Researcher: The target is a BolA family transcriptional regulator from Enterobacterales: MKNSEIQKLLMTSLPLDKVYVDSDDNHHFKIVAIGEIFNKLNYVQKQQLIYQPLAKYISDQTIHAVSIKTYTPKEWSYNKKLM

The starting nanobody, numbered sequentially rather than by an antibody scheme, is: QVQLVESGGGSVQAGGSLRLSCAASGNTFGIFLLGWFRQAPGKEREGVAALLLLIGYPYYADSVKGRFTVSLDNAKNTVYLQMNSLKPEDTALYYCAAVEFPDFGGPLSPLAYDYWGQGTQVTVSA

Structure prediction before any mutation:
């Protein structure tokens, strides 16, 4: 599965501001999701929200594993400033 | 294997209100989106409202924003569409729809949904 396909799926399916996807092998993906919605969610809910649209592809082994990091736009802006 | 049953349709004068219900049964645990669609005679089916069930996030078509509210009763596996300030243009057959595994369709696209109810008629007279 391509990085752009995962990005499009997540951006289409969820109320997110931005998604970054990176993979060295097209099977293990690092996902960064940015959205105001994360202000209202606990850690488990944040993980579940991103995982749920991907669950079918993980189950059929199109995706082998994902690493999920979530940020509000404010958290992401602060993160960029420190870079 | 999700079954959806709509109810609450009827006739009402313009400016009135109705509440539609969509009762979901079967394997409802994994439902990602539950949506409301409508189809008037001679028109394509269009998205009205949807609910992202995990977090209760609502989506609305521009034509109904501020007039319609979607909500969930988890205990009854029932989603409601509260329709206020009804207009003759809201006259249509209203469908409930659900999907477990979204693809590249959006929450208000009929193509994004796999399970459909049979519909309930809403008629708004001038």
């Amino acid at each position: 599965m391509k990085n752009s396909e995962i990005q499009k799926l997540l951006m289409t399916s969820l109320p997110l501001d931005k998604v970054y996807v990176d993979s060295d092998d097209n099977h293990h993906f690092k996902i960064v999701a940015i959205g105001e919605i994360f202000n209202k969610l606990n850690y488990v809910q944040k993980q579940q929200l991103i995982y749920q649209p991907l669950a079918k592809y993980i189950s059929d082994q199109t995706i082998h594993a994902v690493s999920i990091k979530t940020y509000t736009p404010k958290e992401w802006s602060y993160n960029k400033k420190l870079m | 294997q999700v079954q959806l049953v709509e109810s609450g349709g009827g006739s009402v004068q313009a400016g009135g209100s109705l509440r539609l219900s969509c009762a979901a049964s079967g394997n409802t645990f994994g439902i990602f989106l539950l949506g409301w669609f409508r189809q008037a005679p001679g028109k394509e089916r269009e998205g009205v409202a949807a609910l992202l069930l995990l977090i209760g996030y609502p989506y609305y078509a521009d034509s109904v924003k501020g007039r319609f509210t979607v909500s969930l009763d988890n205990a009854k596996n029932t989603v409601y569409l509260q329709m206020n300030s009804l207009k003759p243009e809201d006259t249509a057959l209203y469908y409930c729809a659900a999907v477990e595994f979204p693809d590249f369709g959006g929450p208000l696209s009929p193509l994004a949904y796999d399970y459909w109810g049979q519909g309930t008629q809403v008629t708004v007279s001038a």

Modeller: Every structure and binding outcome here is a prediction, with no measurement behind it.

Researcher: Is Gly105Ser expected to increase the binder's affinity for the target?

Modeller: Yes, an increase is expected, and this becomes the incumbent. Both glycine and serine at this CDR3 position only graze target Thr12, so contacts don't explain the gain. Serine may make the loop less flexible.

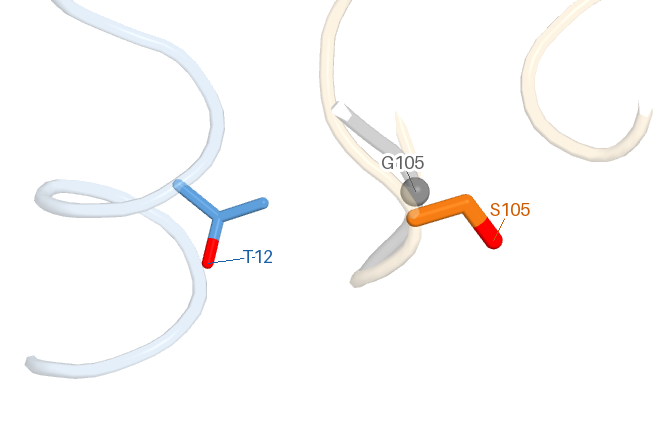
Gly105Ser beside target Thr12, with the old side chain gray, the new one orange and target residues blue. Throughout, dashed lines are the polar contacts of just the one model drawn; a bond that most other predictions lack is treated as absent in the text.

Researcher: Tell me whether the Gly30Ser variant gains or loses affinity.

Modeller: Neither; predicted affinity is about the same, so the incumbent stays. This CDR1 glycine has no steady target contact, and serine just brushes target Gln52. Binder Phe104 loses its packing against target Glu5, at no evident net cost.

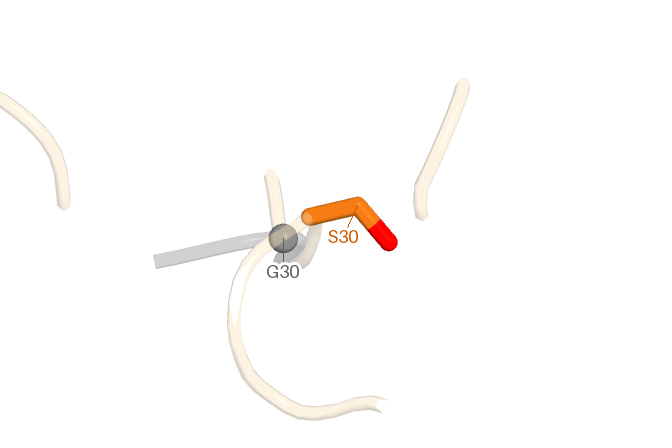
Gly30Ser, with no target residue close enough to draw.

Researcher: Would Ile55Pro + Gly106Pro outcompete the incumbent?

Modeller: No, it is predicted to lose badly, with no reliable pose. In the incumbent, CDR2's Ile55 sits against hydrophobic target Ile37, Leu41 and Leu49, while CDR3's Gly106 grazes target Thr12. Proline restricts the backbone and removes its amide hydrogen, so either substitution could distort a loop.

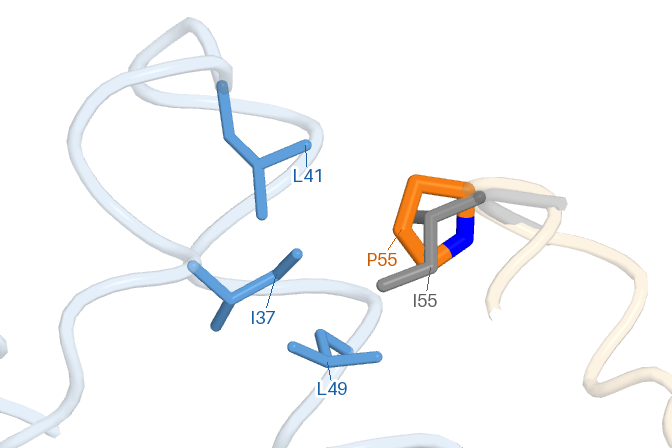
Ile55Pro laid onto the earlier pose, by target Ile37, Leu41 and Leu49.

Researcher: Which direction does binding move with Leu52Tyr + Ser105Phe?

Modeller: Downward, in the prediction. CDR2's Leu52 rests on target Leu14 and Pro15. Tyrosine keeps both, adds packing on target Ser13 and hydrogen-bonds to its backbone. Phe105 only skims target Thr12 and Ser13. The added contacts don't explain the loss, though either ring may be too bulky.

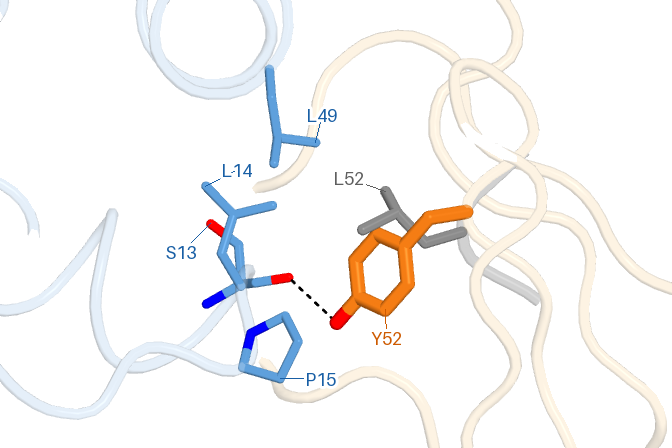
Leu52Tyr among target Ser13, Leu14, Pro15 and Leu49.

Researcher: True or false: compared with the incumbent, Pro102Tyr + Phe104Ser changes binding very little.

Modeller: False; modelled binding deteriorates sharply, and the pose becomes uncertain. In CDR3, Pro102 lies against target Ser13 and Pro53, and Phe104 against target Glu5, Lys8 and Leu9. The pair removes both a rigid backbone link and a large nonpolar side chain, and either could be responsible.

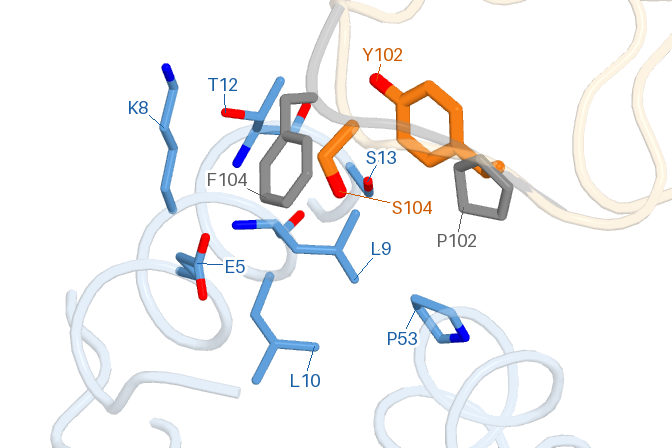
Pro102Tyr and Phe104Ser laid onto the earlier pose, near target Glu5, Lys8, Leu9, Ser13 and Pro53.

Researcher: Does Leu54Tyr + Phe101Val + Asp103Glu leave binding unchanged?

Modeller: No, predicted binding goes down. CDR2's Leu54 packs against target Gln48 and Leu49, and tyrosine extends that to Gln45 and Gln52. In CDR3, Val101 still meets target Lys56, and Glu103 forms a salt bridge with that lysine, whereas aspartate only skimmed target Leu9 and Ser13. However, binder Leu52 loses target Leu14. An exposed salt bridge may not repay lost hydrophobic packing.

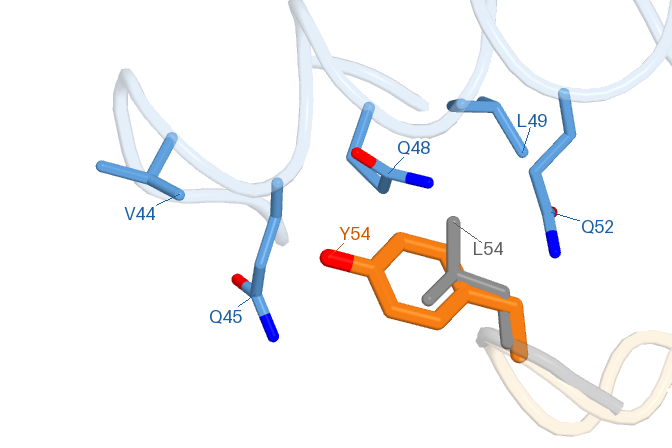
Leu54Tyr beside target Gln45, Gln48, Leu49 and Gln52.

Researcher: Is Ser105Gln expected to increase affinity?

Modeller: No; no real change is expected, and the binder keeps serine. Glutamine makes the same glancing contact with target Thr12, so its extra length seems to find nothing useful.

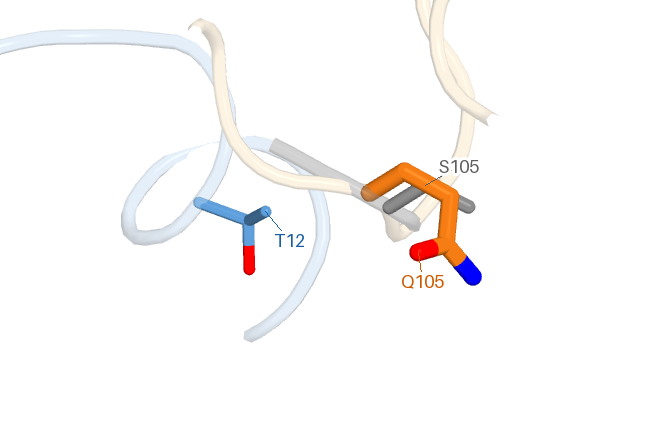
Ser105Gln beside target Thr12.

Researcher: Does the Phe29Ala + Asp103Asn variant gain or lose affinity?

Modeller: It gains predicted affinity and becomes the incumbent. CDR1 position 29 has no steady target contact before or after. Asn103 lightly touches target Leu9 and Ser13, as aspartate did, and now Thr12 too. A neutral amide may be easier to place near leucine than a charge, but the two substitutions can't be credited separately.

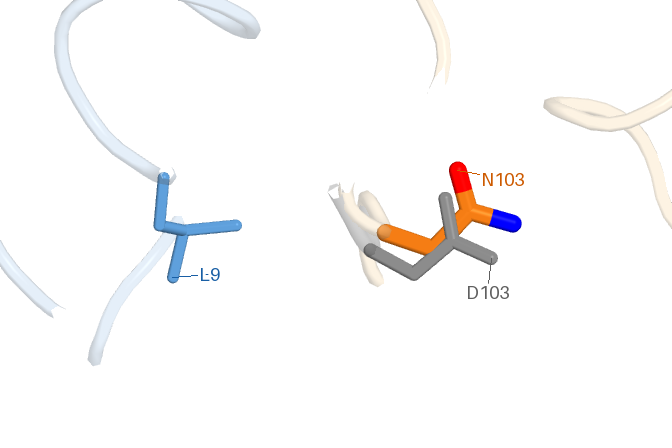
Asp103Asn beside target Leu9.

Researcher: Would Leu53Ala outcompete the incumbent?

Modeller: Plausibly not; they look evenly matched in the prediction, so leucine stays. Neither side chain at this CDR2 position holds a target contact, which may be why trimming it matters so little.

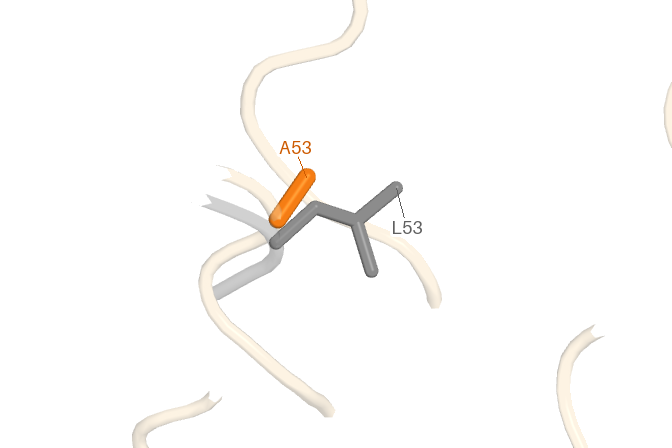
Leu53Ala, with no target residue close enough to draw.

Researcher: Which direction does binding move with Gly30Ser on the present incumbent?

Modeller: Nowhere; modelled binding stays roughly flat, and glycine remains. This time glycine brushes target Gln52 and serine makes no steady contact. So faint a touch appears unimportant.

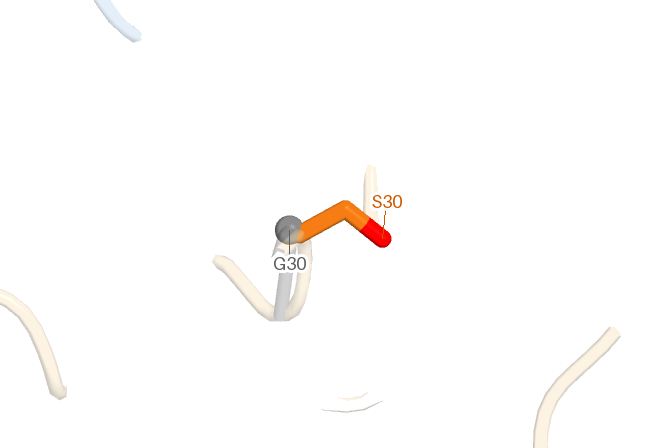
Gly30Ser, with no target residue within drawing range.

Researcher: True or false: Phe32Leu + Tyr59Arg + Pro107Val changes binding very little.

Modeller: False; predicted binding deteriorates. CDR1's Phe32 spans target Ser13, Leu14, Gln52 and Pro53, while leucine reaches only Gln52 and Pro53. CDR2's Tyr59 skims target Ser13 through Pro15, and arginine instead hydrogen-bonds to the Ser13 backbone. CDR3's Val107 packs on target Ser13, where proline grazed Thr12.

Binder Ile31 also gains a backbone hydrogen bond to target Gln52, binder Leu52 reaches target Leu49, and binder Pro102 reaches target Leu9. Losing the ring at 32 may outweigh all this, though it isn't isolated here.

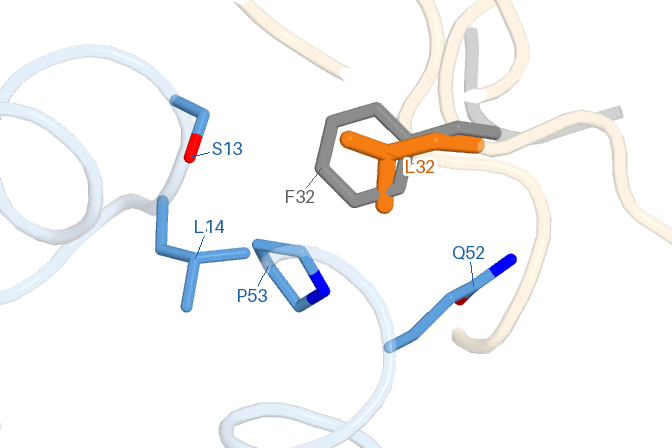
Phe32Leu among target Ser13, Leu14, Gln52 and Pro53.

Researcher: Does Leu34Tyr + Phe104Leu leave binding unchanged?

Modeller: No, computed binding goes down. Leu104 keeps target Lys8 and Leu9 but gives up Glu5. CDR1 position 34 has no steady target contact with either residue, so any harm from tyrosine would probably arise within the nanobody. This pair can't tell us which substitution costs.

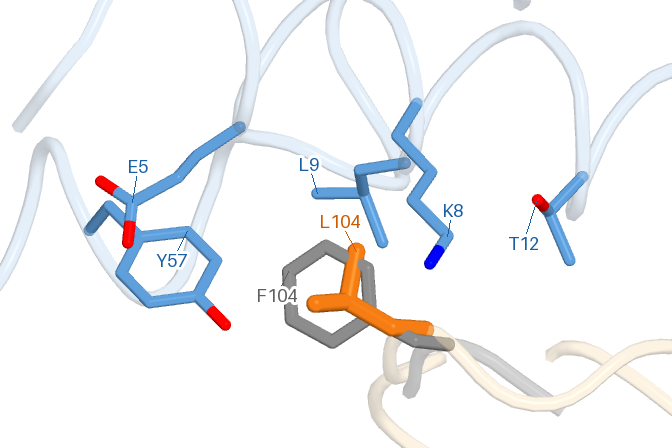
Phe104Leu near target Glu5, Lys8, Leu9 and Thr12.

Researcher: Is Phe32Trp expected to increase affinity?

Modeller: No; a large decrease is expected. Tryptophan keeps target Leu14, Gln52 and Pro53 but loses Ser13. Binder Leu52 also comes off target Leu14 and Pro15, and binder Phe101 off target Lys56. Binder Tyr59 gains packing on target Pro15, and binder Asn103 a backbone hydrogen bond to target Ser13, without rescuing it. The larger ring probably pushes neighboring loops out of place.

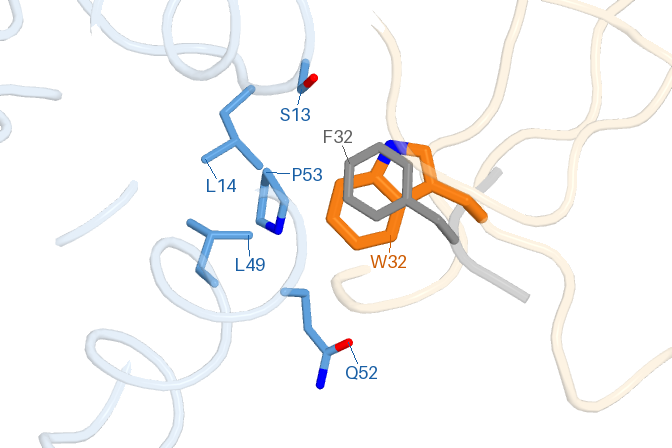
Phe32Trp among target Ser13, Leu14, Leu49, Gln52 and Pro53.

Researcher: Tell me whether Gly30Ser + Leu33Arg + Phe104Leu gains or loses affinity.

Modeller: It gains predicted affinity, and all three pass into the new incumbent. Ser30 drops the faint touch on target Gln52, and Leu104 again holds target Lys8 and Leu9 without Glu5. In CDR1, Arg33 just reaches target Ser13, whereas leucine had no steady contact. These small changes don't explain the gain, but leucine is evidently workable at 104.

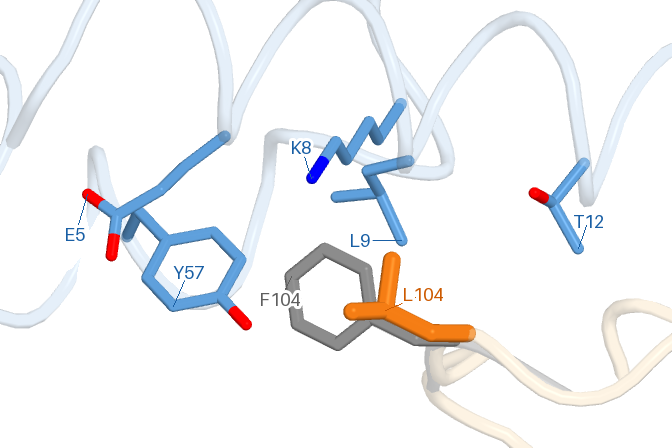
Phe104Leu near target Glu5, Lys8, Leu9 and Thr12.

Researcher: Would Leu54Ile + Tyr57Trp + Phe101Tyr outcompete the incumbent?

Modeller: No, it would plausibly lose, going by the prediction. Each position keeps its partners: Ile54 on target Gln48 and Leu49, CDR2's Trp57 on target Pro15 and Ile37, and Tyr101 on target Lys56. Contacts don't account for the drop, although altered branching or bulk could make the fit less snug.

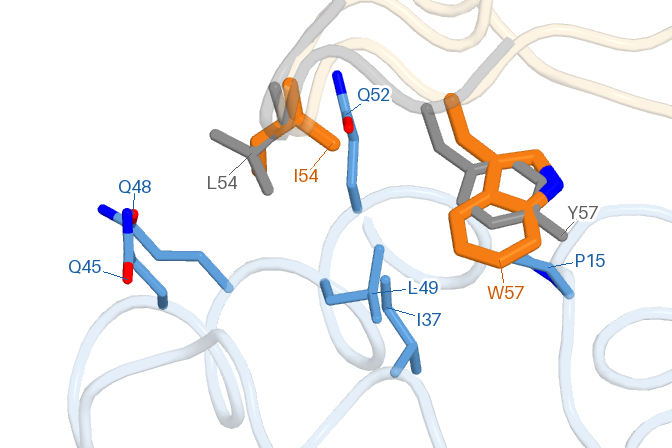
Leu54Ile and Tyr57Trp near target Pro15, Ile37, Gln48 and Leu49.

Researcher: Which direction does binding move with Arg33Leu?

Modeller: Downward, as modelled, so arginine stays. Restoring leucine removes the light touch on target Ser13. This single reversal shows that Arg33 contributes to the incumbent's predicted binding. The contact seems too slight to be the whole reason, and arginine may also support the binder's loops.

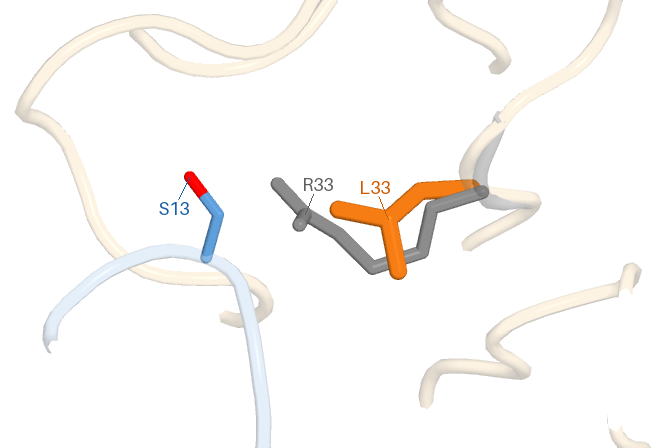
Arg33Leu beside target Ser13.

Researcher: True or false: Tyr57Glu changes binding very little.

Modeller: False; predicted binding deteriorates. Glutamate still lies against target Pro15 and Ile37 and adds a salt bridge to target Lys40. Tyrosine's broad ring probably covers those nonpolar residues better than a carboxylate, which is costly to withdraw from water.

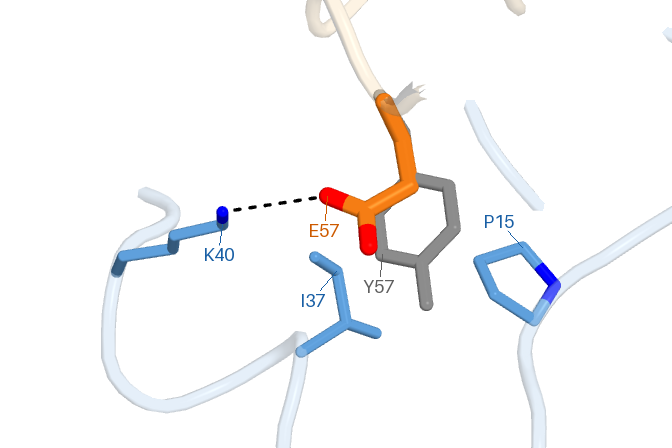
Tyr57Glu beside target Pro15, Ile37 and Lys40.

Researcher: Does Phe32Val + Tyr59Gln + Leu104Ile leave binding unchanged?

Modeller: No, predicted binding goes down steeply. Val32 retains only target Gln52, losing Ser13, Leu14 and Pro53. Gln59 gives up tyrosine's light contacts, and Ile104 keeps target Lys8 but loses Leu9. Binder Pro102 also leaves target Ser13, while binder Leu54 picks up target Gln52. Thinner packing at several sites probably explains the fall.

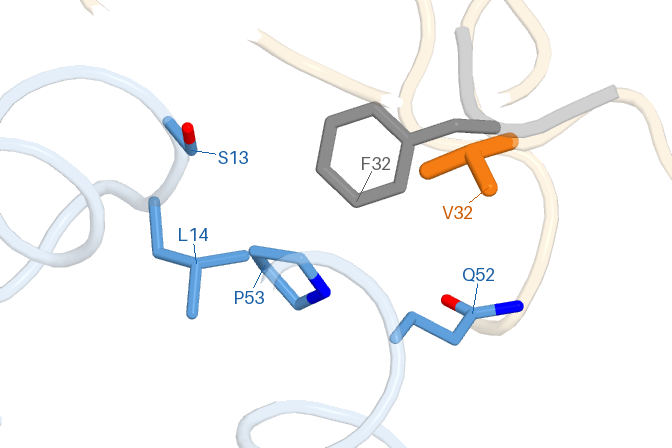
Phe32Val among target Ser13, Leu14, Gln52 and Pro53.

Researcher: Which design is best overall?

Modeller: The incumbent, carrying Phe29Ala + Gly30Ser + Leu33Arg + Asp103Asn + Phe104Leu + Gly105Ser. It is predicted to bind far better than the start, with a confidently modelled interface.

Its sequence is: QVQLVESGGGSVQAGGSLRLSCAASGNTASIFRLGWFRQAPGKEREGVAALLLLIGYPYYADSVKGRFTVSLDNAKNTVYLQMNSLKPEDTALYYCAAVEFPNLSGPLSPLAYDYWGQGTQVTVSA

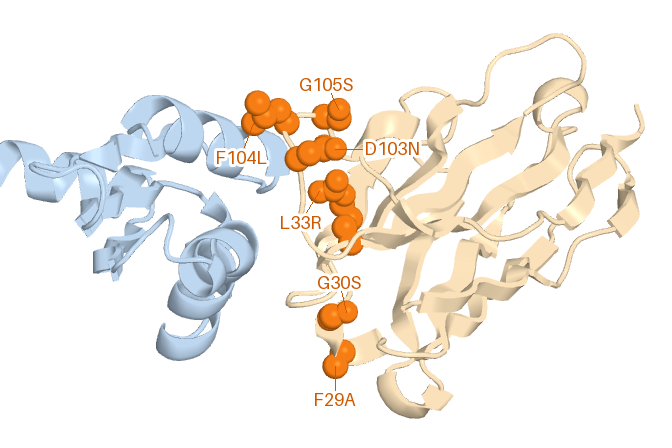
The final complex, with the target pale blue, the binder pale orange and side chains that differ from the start as orange spheres.

Researcher: What does this target want from a binder?

Modeller: The predictions favor closely fitted, largely nonpolar packing. Binder position 32 suits phenylalanine, spanning target Ser13, Leu14, Gln52 and Pro53. Tryptophan there does much worse, and smaller residues lose contacts in variants that also fall behind.

In CDR2, they favor aliphatic side chains: Leu52 on target Leu14 and Pro15, Leu54 on target Gln48 and Leu49, and Ile55 on target Ile37, Leu41 and Leu49. Binder Tyr57 supplies a ring over target Pro15 and Ile37. In CDR3, Phe101 covers target Lys56, Pro102 meets target Ser13 and Pro53, and leucine or phenylalanine at 104 covers target Lys8 and Leu9. Several of these preferences rest only on combined substitutions.

The predicted gains come mostly around that core, with Arg33 and Ser105 supported individually and Asn103 only alongside Ala29. Avoid enlarging residues that already fit, and be wary of new prolines in the loops. Above all, the predictions argue against trading nonpolar packing for an extra salt bridge or hydrogen bond.